# A helical minibinder against Desulfotignum pancreas/duodenum homeobox protein 1

The target, pancreas/duodenum homeobox protein 1 from Desulfotignum, or possibly one domain of it: MNQNALKSIFTRDFCDTLLPPHTSDRFFEALYGDVSEGAYDIRLECLSVKPETVELGFHLIQRPGKCLVCSLTHGLPKVFARHPLIDIKGMVQKIKDVGVPVKDWRLGHTNEKNNTLHVIPFYLDMATP

The starting design, an 83-residue minibinder: NNIEFWRLFSKLFQKYQKILHKIYRDYYDKLYNSPEARKIIRRIQEYFNEFLVAIIDGEYTEETLKEFEKVIEELIEELKKFI

Co-folded model of the target and the binder:
Amino acid sequence: MNQNALKSIFTRDFCDTLLPPHTSDRFFEALYGDVSEGAYDIRLECLSVKPETVELGFHLIQRPGKCLVCSLTHGLPKVFARHPLIDIKGMVQKIKDVGVPVKDWRLGHTNEKNNTLHVIPFYLDMATP
Amino acid sequence: NNIEFWRLFSKLFQKYQKILHKIYRDYYDKLYNSPEARKIIRRIQEYFNEFLVAIIDGEYTEETLKEFEKVIEELIEELKKFI
Repeated sequence: MNQNALKSIFTRDFCDTLLPPHTSDRFFEALYGDVSEGAYDIRLECLSVKPETVELGFHLIQRPGKCLVCSLTHGLPKVFARHPLIDIKGMVQKIKDVGVPVKDWRLGHTNEKNNTLHVIPFYLDMATP
Repeated sequence: NNIEFWRLFSKLFQKYQKILHKIYRDYYDKLYNSPEARKIIRRIQEYFNEFLVAIIDGEYTEETLKEFEKVIEELIEELKKFI
């Protein structure tokens, strides 16, 4: 699948279908027992599209009045990989269902972009001819 | 058990947050631009998340709980040296 076709699939709306924005509150309630313990919103965004690899990102966006840098974002990819509310396997299946030839996936390490934004890379490796 | 695990997690996380909040408010540029301090902060966060993974997988013992507490408290004490 060419780069332009992939870009047309990974829109804001499609990414929000894969990871609904309200998932953040459910995630914090499940892990901490209290939504107010959550310091950030979790949004899935498309970072780059190449024929061999699509890079998505779990964007951890600081909530007003909270402290993202005080949160436990390093090492969080291991939790995301297993967490039923993030449901990476379900995301990958939905991506395959719209015709994207995903061969494999992996999470990268948390990147601190700034004090209000951390990003966990989510790589989709494409099946090649 | 689950209750004992959450009490330990909350106790250690609260200690960590107090230190991080002070660092964030008073010393952020100095410590976040310090590779040594950032390495300690990253290790603490990674250990907390490994502990959460163990809960999710149901794969922890009394020995791993004691080791977790010892390591986290040692790292927190090392971080305190930067304030």

The site centers on the target's S71–G75 loop. Binder helix 1 lies against target L31, V69, C70 and L72. Helix 2 hydrogen-bonds to the loop backbone and continues along the target helix bearing K78, V79 and R82. All structures here, and all gains, losses and unchanged outcomes, are computed rather than measured.

Each variant is made from the running best and compared with it. Substitutions are always in the binder.

## The central loop and its flanking helices

L20->F/Y32->M/V53->A is predicted to improve binding greatly. In helix 1, F20 reaches target V69 as well as C70, while M32 gives up the tyrosine's marginal contacts. In helix 2, A53 stays against target K78 and R82 but leaves V79. Broader hydrophobic cover and less bulk may both help, though neither is isolated. This variant becomes the running best.

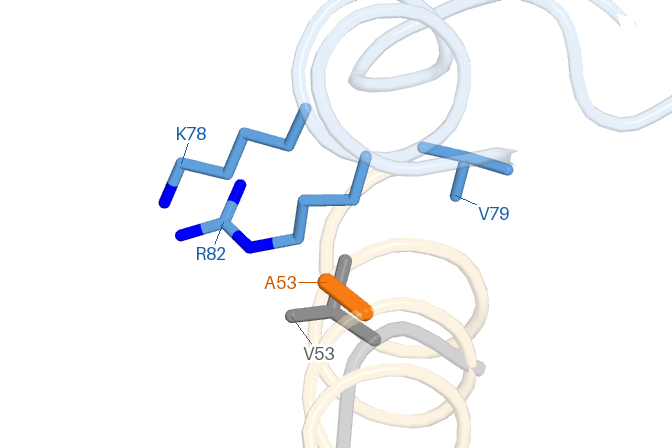
V53->A near target K78, V79 and R82, with the old side chain gray, the new one orange and target residues blue. In every panel, a dashed line is a polar contact in that particular model; a bond that most other predictions lack is treated as absent in the text.

N49->D/E50->Q is predicted to be strongly deleterious. Binder N49 hydrogen-bonds to the backbone of target L72 and H74. D49 loses these bonds and pairs with target K78, the former partner of binder E50, and the pose shifts. Aspartate lacks the amide's hydrogen-bond donor, which the loop may need.

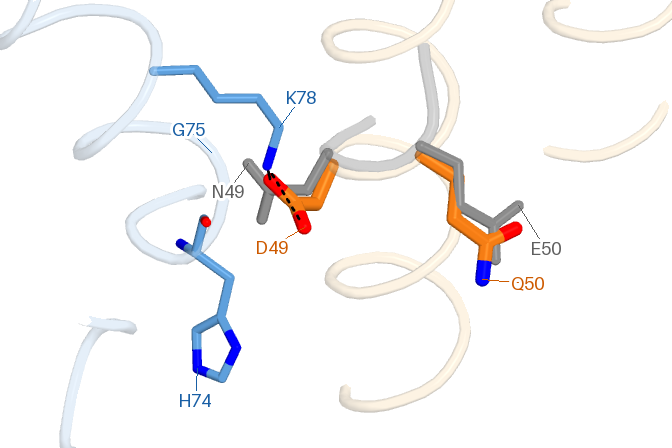
N49->D/E50->Q near target H74, G75 and K78, with the old binder laid onto the new pose.

F48->Y/A53->E is predicted to weaken binding sharply, and no reliable binding mode emerges. In the running best, F48 rests on target L72 and A53 against target K78 and R82. An added hydroxyl or a longer, charged side chain may fit these spots poorly.

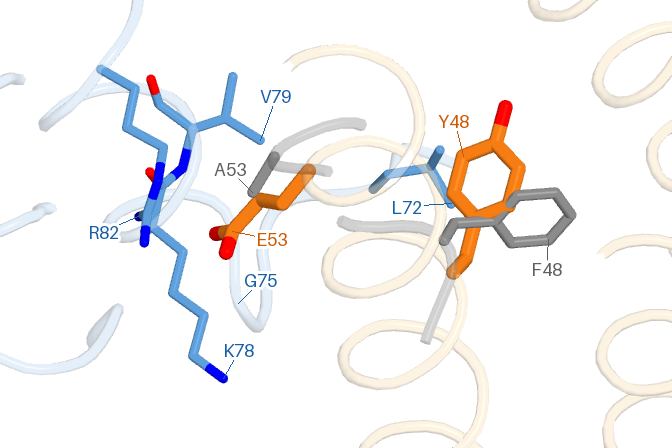
F48->Y/A53->E laid onto the earlier design's pose, near target L72, G75, K78, V79 and R82.

F13->M/F20->I/E50->S is predicted to be neutral and is not kept. M13 retains target Y32 and L72 and adds L31, while I20 holds C70 but loses V69. S50 replaces the salt bridge to target K78 with a hydrogen bond. Aromatic rings thus seem dispensable at 13 and 20, though gains and losses could be cancelling.

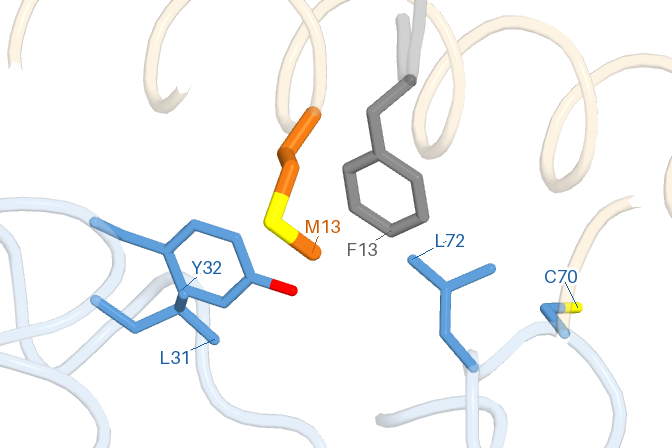
F13->M near target L31, Y32, C70 and L72.

F9->L/N49->F is predicted to impair binding severely, leaving the binder's placement uncertain. Binder F9 ordinarily contacts target L72. A phenyl ring at 49 cannot make the asparagine's bonds to the target backbone, a likely cause, although F9->L may contribute.

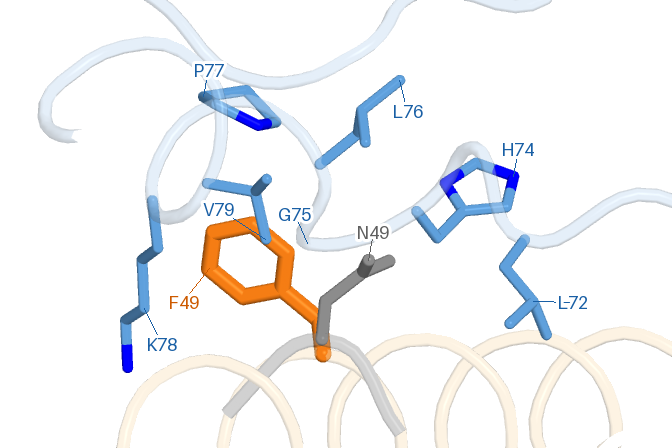
N49->F laid onto the earlier design's pose, near target L72 and H74 through V79.

F20->L/E46->N/L52->V/A53->E is predicted to weaken binding greatly. L20 trades target V69 for L72, and N46 hydrogen-bonds to target H74 but loses the backbone pairing with it. V52 withdraws from target L31 and V79. E53 gains a salt bridge to target K78, yet the pose shifts and binder N49 loses its backbone bonds. The new charge pair apparently cannot make up for the disturbed center.

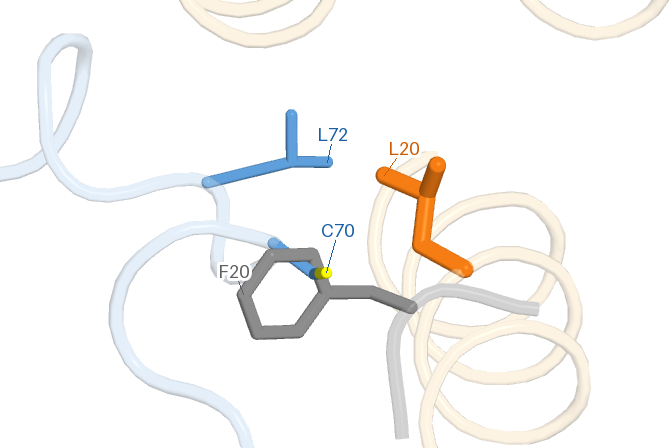
F20->L near target C70 and L72, with the old binder laid onto the new pose.

## The helix 1 face and the end of helix 2

Q14->K/H21->K/Y24->I/I56->L is predicted to be beneficial. Position 14 previously had no stable contact, and K14 now lies against target Y32 and hydrogen-bonds to its backbone. K21 keeps target C70, I24 moves from V69 to C70, and L56 adds V79 to its contacts with R82 and H83. The gain may be spread across both helices, and all four substitutions are carried forward.

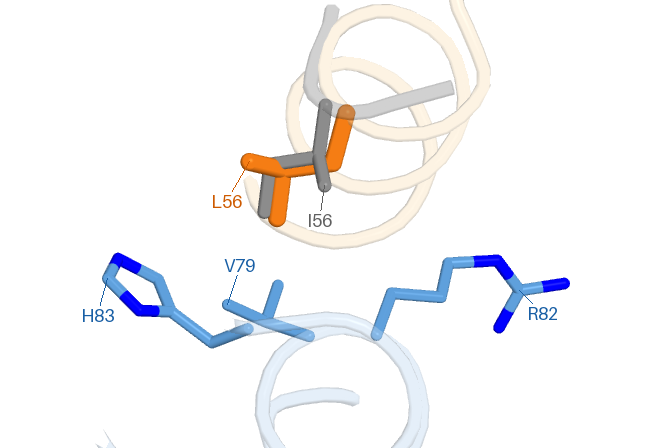
I56->L near target V79, R82 and H83.

F13->Y/L52->R/L56->S is predicted to be highly deleterious, with no dependable model of the complex. The original residues cover target L31, Y32, L72 and V79 and extend to R82 and H83. Each replacement is more polar, which probably suits this largely hydrophobic surface badly.

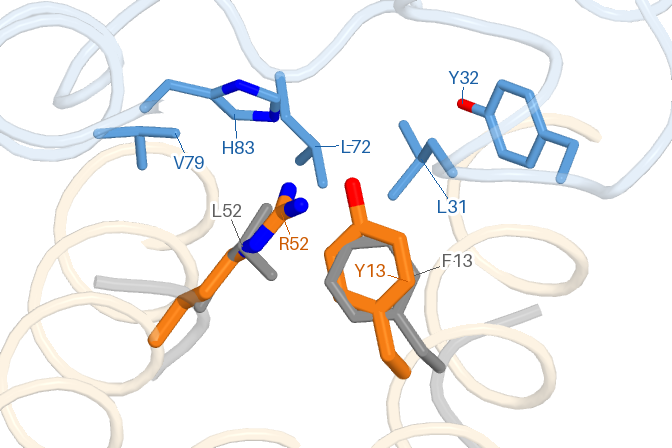
F13->Y/L52->R near target L31, Y32, L72, V79 and H83.

Q17->H/K18->Q is predicted to strengthen binding. Where Q17 only touched target L72, H17 also packs against Y32 and hydrogen-bonds to both Y32 and the C70 backbone. Q18 bonds to target E37, whereas K18 had no lasting partner. Histidine's flat, polar ring plausibly suits a spot that offers both packing and hydrogen bonds. The pair joins the running best.

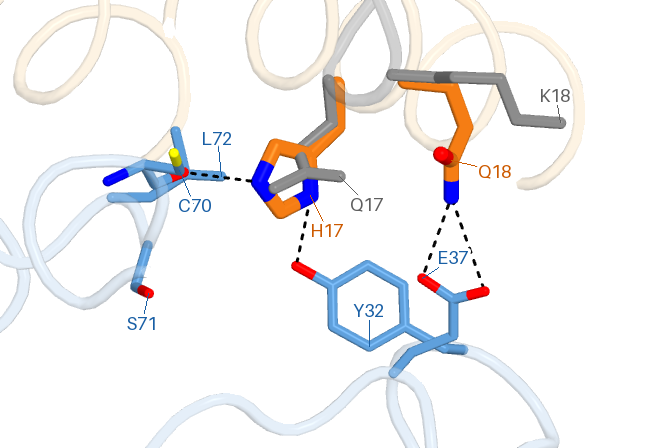
Q17->H/K18->Q near target Y32, E37, C70, S71 and L72.

## Helix 2 along the loop

For R42->N/N49->L/L52->F/L56->Q, the prediction is greatly impaired binding, without a trustworthy pose. The replaced residues line the target from H74 through V79 to H83. Leucine is close to asparagine in size but cannot bond to the loop backbone through its side chain. That fits the other losses at 49, though three further substitutions cloud the attribution.

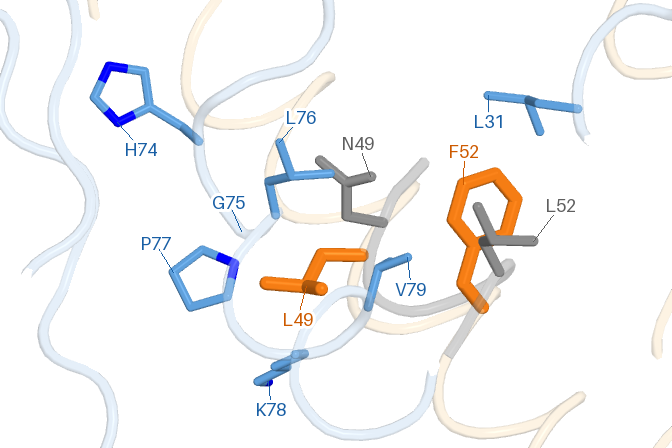
N49->L/L52->F laid onto the earlier design's pose, near target L31 and H74 through V79.

K21->Y/R42->Y/Q45->N is predicted to leave binding about the same and is set aside. Y21 exchanges the lysine's salt bridge to target E37 for packing and a backbone hydrogen bond at C67. Y42 still rests on target H74, and N45 preserves the bonds to the T73 and H74 backbone, although binder E46 loses H74. These positions appear to accept alternatives.

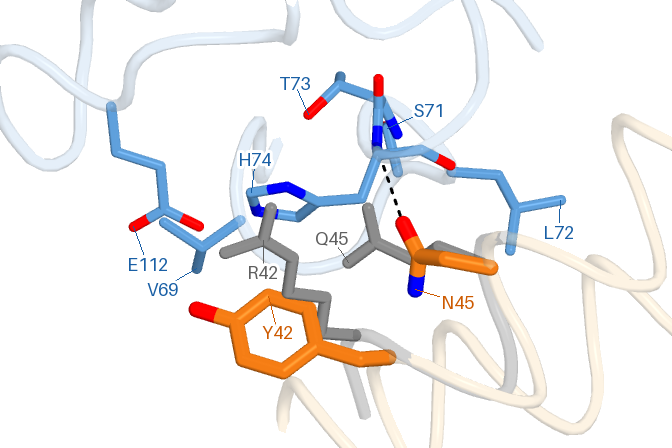
R42->Y/Q45->N near target V69, S71 through H74, and E112.

F48->Y/E50->R is predicted to weaken binding. Y48 still contacts target L72, but R50 loses the salt bridge to target K78 and puts a like charge nearby. Repulsion is plausible, especially as serine was tolerated at 50. However, both variants containing Y48 fare poorly, so its hydroxyl is also suspect.

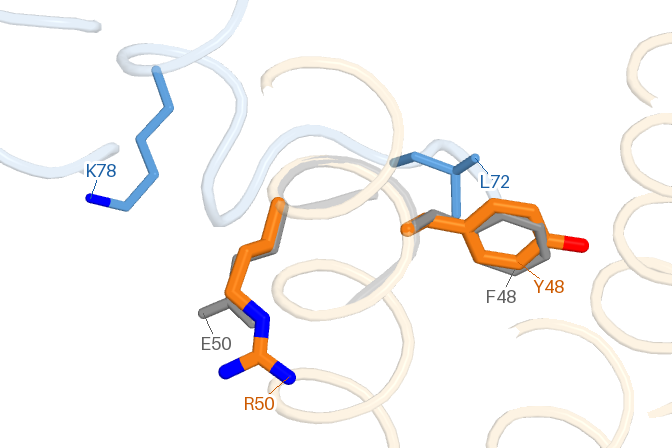
F48->Y/E50->R near target L72 and K78.

I41->R/R42->K is predicted to improve binding and becomes the running best. I41 made no persistent contact, whereas R41 hydrogen-bonds to the backbone of target V69 and forms a salt bridge with E112 on a target strand. K42 keeps the contact with target H74. The long reach and positive charge of R41 are the likelier source of the gain.

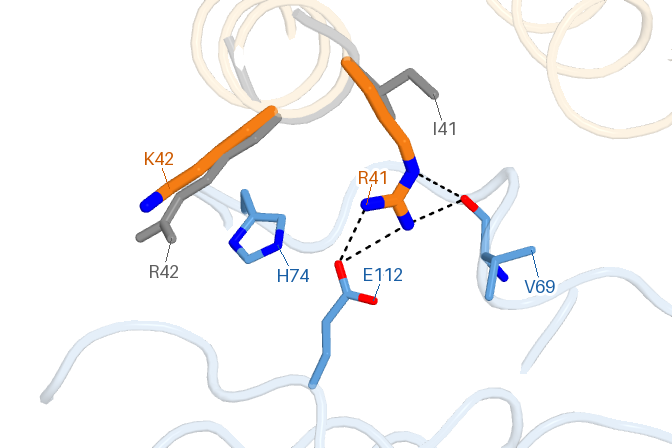
I41->R/R42->K near target V69, H74 and E112.

L8->E/Q45->S/F48->M has a neutral predicted effect and is not adopted. Neither residue at 8 engages the target. S45 loses the glutamine's bond to the target S71 backbone but keeps those to T73 and H74, and M48 takes over the packing on target L72.

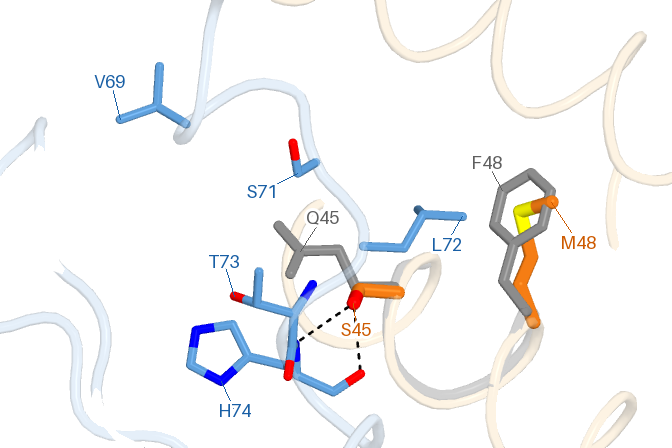
Q45->S/F48->M near target V69 and S71 through H74.

Q45->S/F48->M alone is also predicted to be neutral, leaving the running best in place. Both residues make the same contacts as in the preceding variant, so L8->E appears to matter little. A flexible hydrophobic side chain seems adequate against target L72.

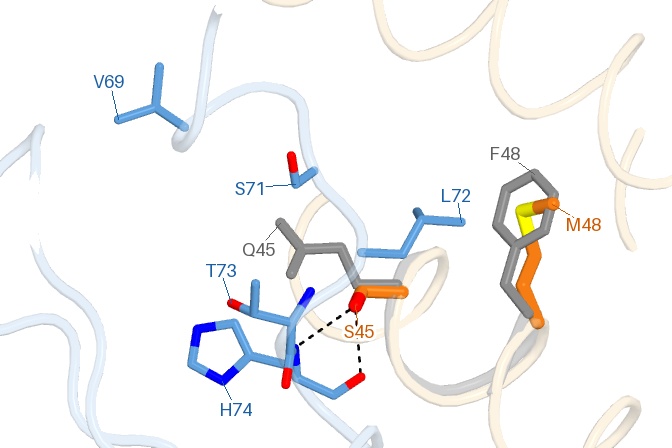
Q45->S/F48->M, with L8 unchanged, near target V69 and S71 through H74.

## The hydrophobic patch and the periphery

F13->W/E50->Q/L52->I is predicted to impair binding substantially. W13 spreads beyond the phenylalanine's contacts to target G75, L76 and V79, while I52 only grazes the target and Q50 loses K78. The pose shifts, breaking the bonds from binder K14 to target E37 and from binder H17 to target Y32. The larger ring may wedge the binder out of position despite touching more of the target.

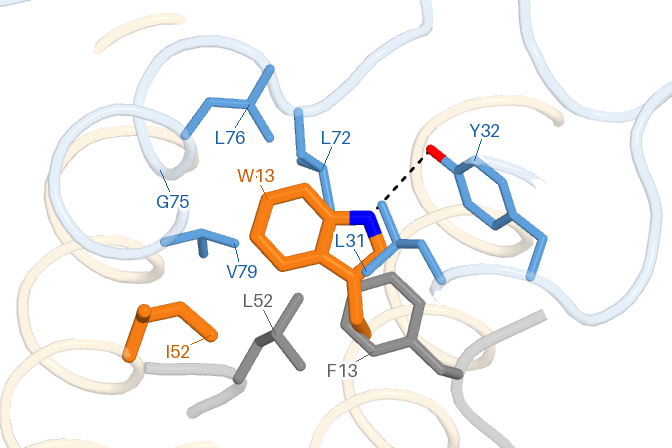
F13->W/L52->I near target L31, Y32, L72, G75, L76 and V79.

K15->I/Q45->S is predicted to be deleterious. Position 15 has no stable target contact before or after. S45 again gives up target S71, and binder F20 loses target C70. Because S45 was tolerated alongside M48, the contacts do not clearly explain the decline.

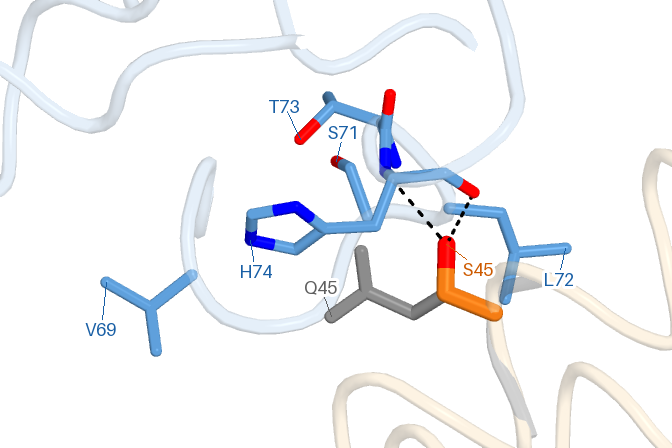
Q45->S near target V69 and S71 through H74.

With F5->L/Q45->S/A53->V, binding is predicted to weaken. Position 5 stays off the interface, and S45 behaves as before. V53 regains target V79, but binder E50 loses its salt bridge to target K78, L56 leaves target R82, and K14 loses its salt bridge to target E37. Extra bulk at 53 may disturb its neighbors, consistent with the earlier results there.

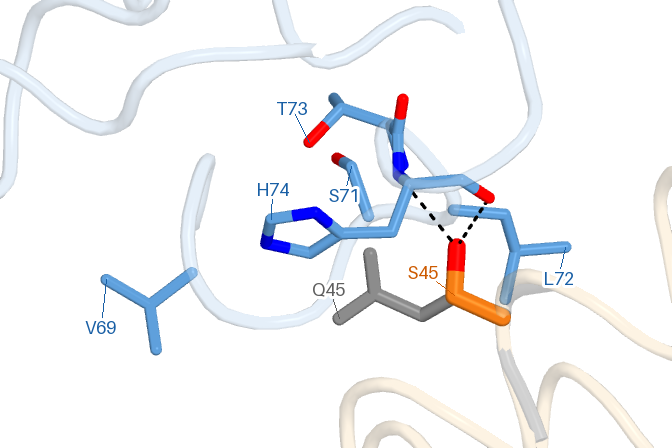
Q45->S near target V69 and S71 through H74.

S10->L/S34->N is predicted to make no appreciable difference and is not retained. L10 packs against target L31 in place of the serine's hydrogen bond to its backbone, apparently an even trade. Position 34, in a binder loop, has no stable target contact either way.

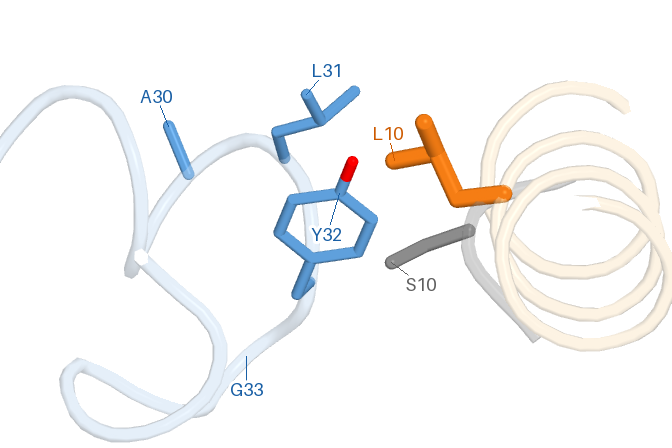
S10->L near target A30, L31, Y32 and G33.

## The complex as a whole

The best design overall is the running best established by I41->R/R42->K. It also carries L20->F/Y32->M/V53->A, Q14->K/H21->K/Y24->I/I56->L and Q17->H/K18->Q. It is predicted to bind far better than the start, with a confidently modelled interface.

Its sequence: NNIEFWRLFSKLFKKYHQIFKKIIRDYYDKLMNSPEARKIRKRIQEYFNEFLAAILDGEYTEETLKEFEKVIEELIEELKKFI

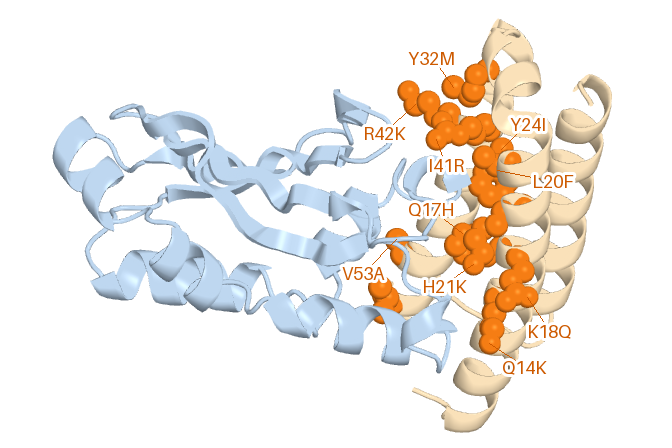
The final complex, with the target pale blue, the binder pale orange and side chains that differ from the start as orange spheres.

## What this target wants

At the center, the predictions favor polar side chains that bond to the target's S71–H74 backbone. Binder N49 looks the least replaceable, since every variant that alters it is predicted to bind far worse, although none alters it alone. Position 45 keeps most of its bonding as asparagine or serine, but glutamine is the safer choice.

Around that center, they favor moderately sized hydrophobic residues over target L31, C70, L72 and V79. That means phenylalanine or methionine at binder 13 and 48, phenylalanine or isoleucine at 20, and leucine at 52. Facing target K78, R82 and H83, alanine at 53 and leucine at 56 are preferred.

At the edges, the predictions favor matched charges and hydrogen bonds. Binder H17 links target Y32 and C70, while K14, Q18 and K21 surround target E37. Binder R41 pairs with target E112, and binder E50 and D57 with target K78 and R82. Serine appears tolerable at 50, and position 42 accepts varied side chains against target H74.

The predictions argue against replacing N49 or L52, and against tyrosine or tryptophan at 13, tyrosine at 48, arginine or glutamine at 50, larger residues at 53 and polar ones at 56. These cautions all come from combined substitutions, so individual blame remains uncertain. Added contacts are best distrusted when they come with a shifted pose that breaks established hydrogen bonds.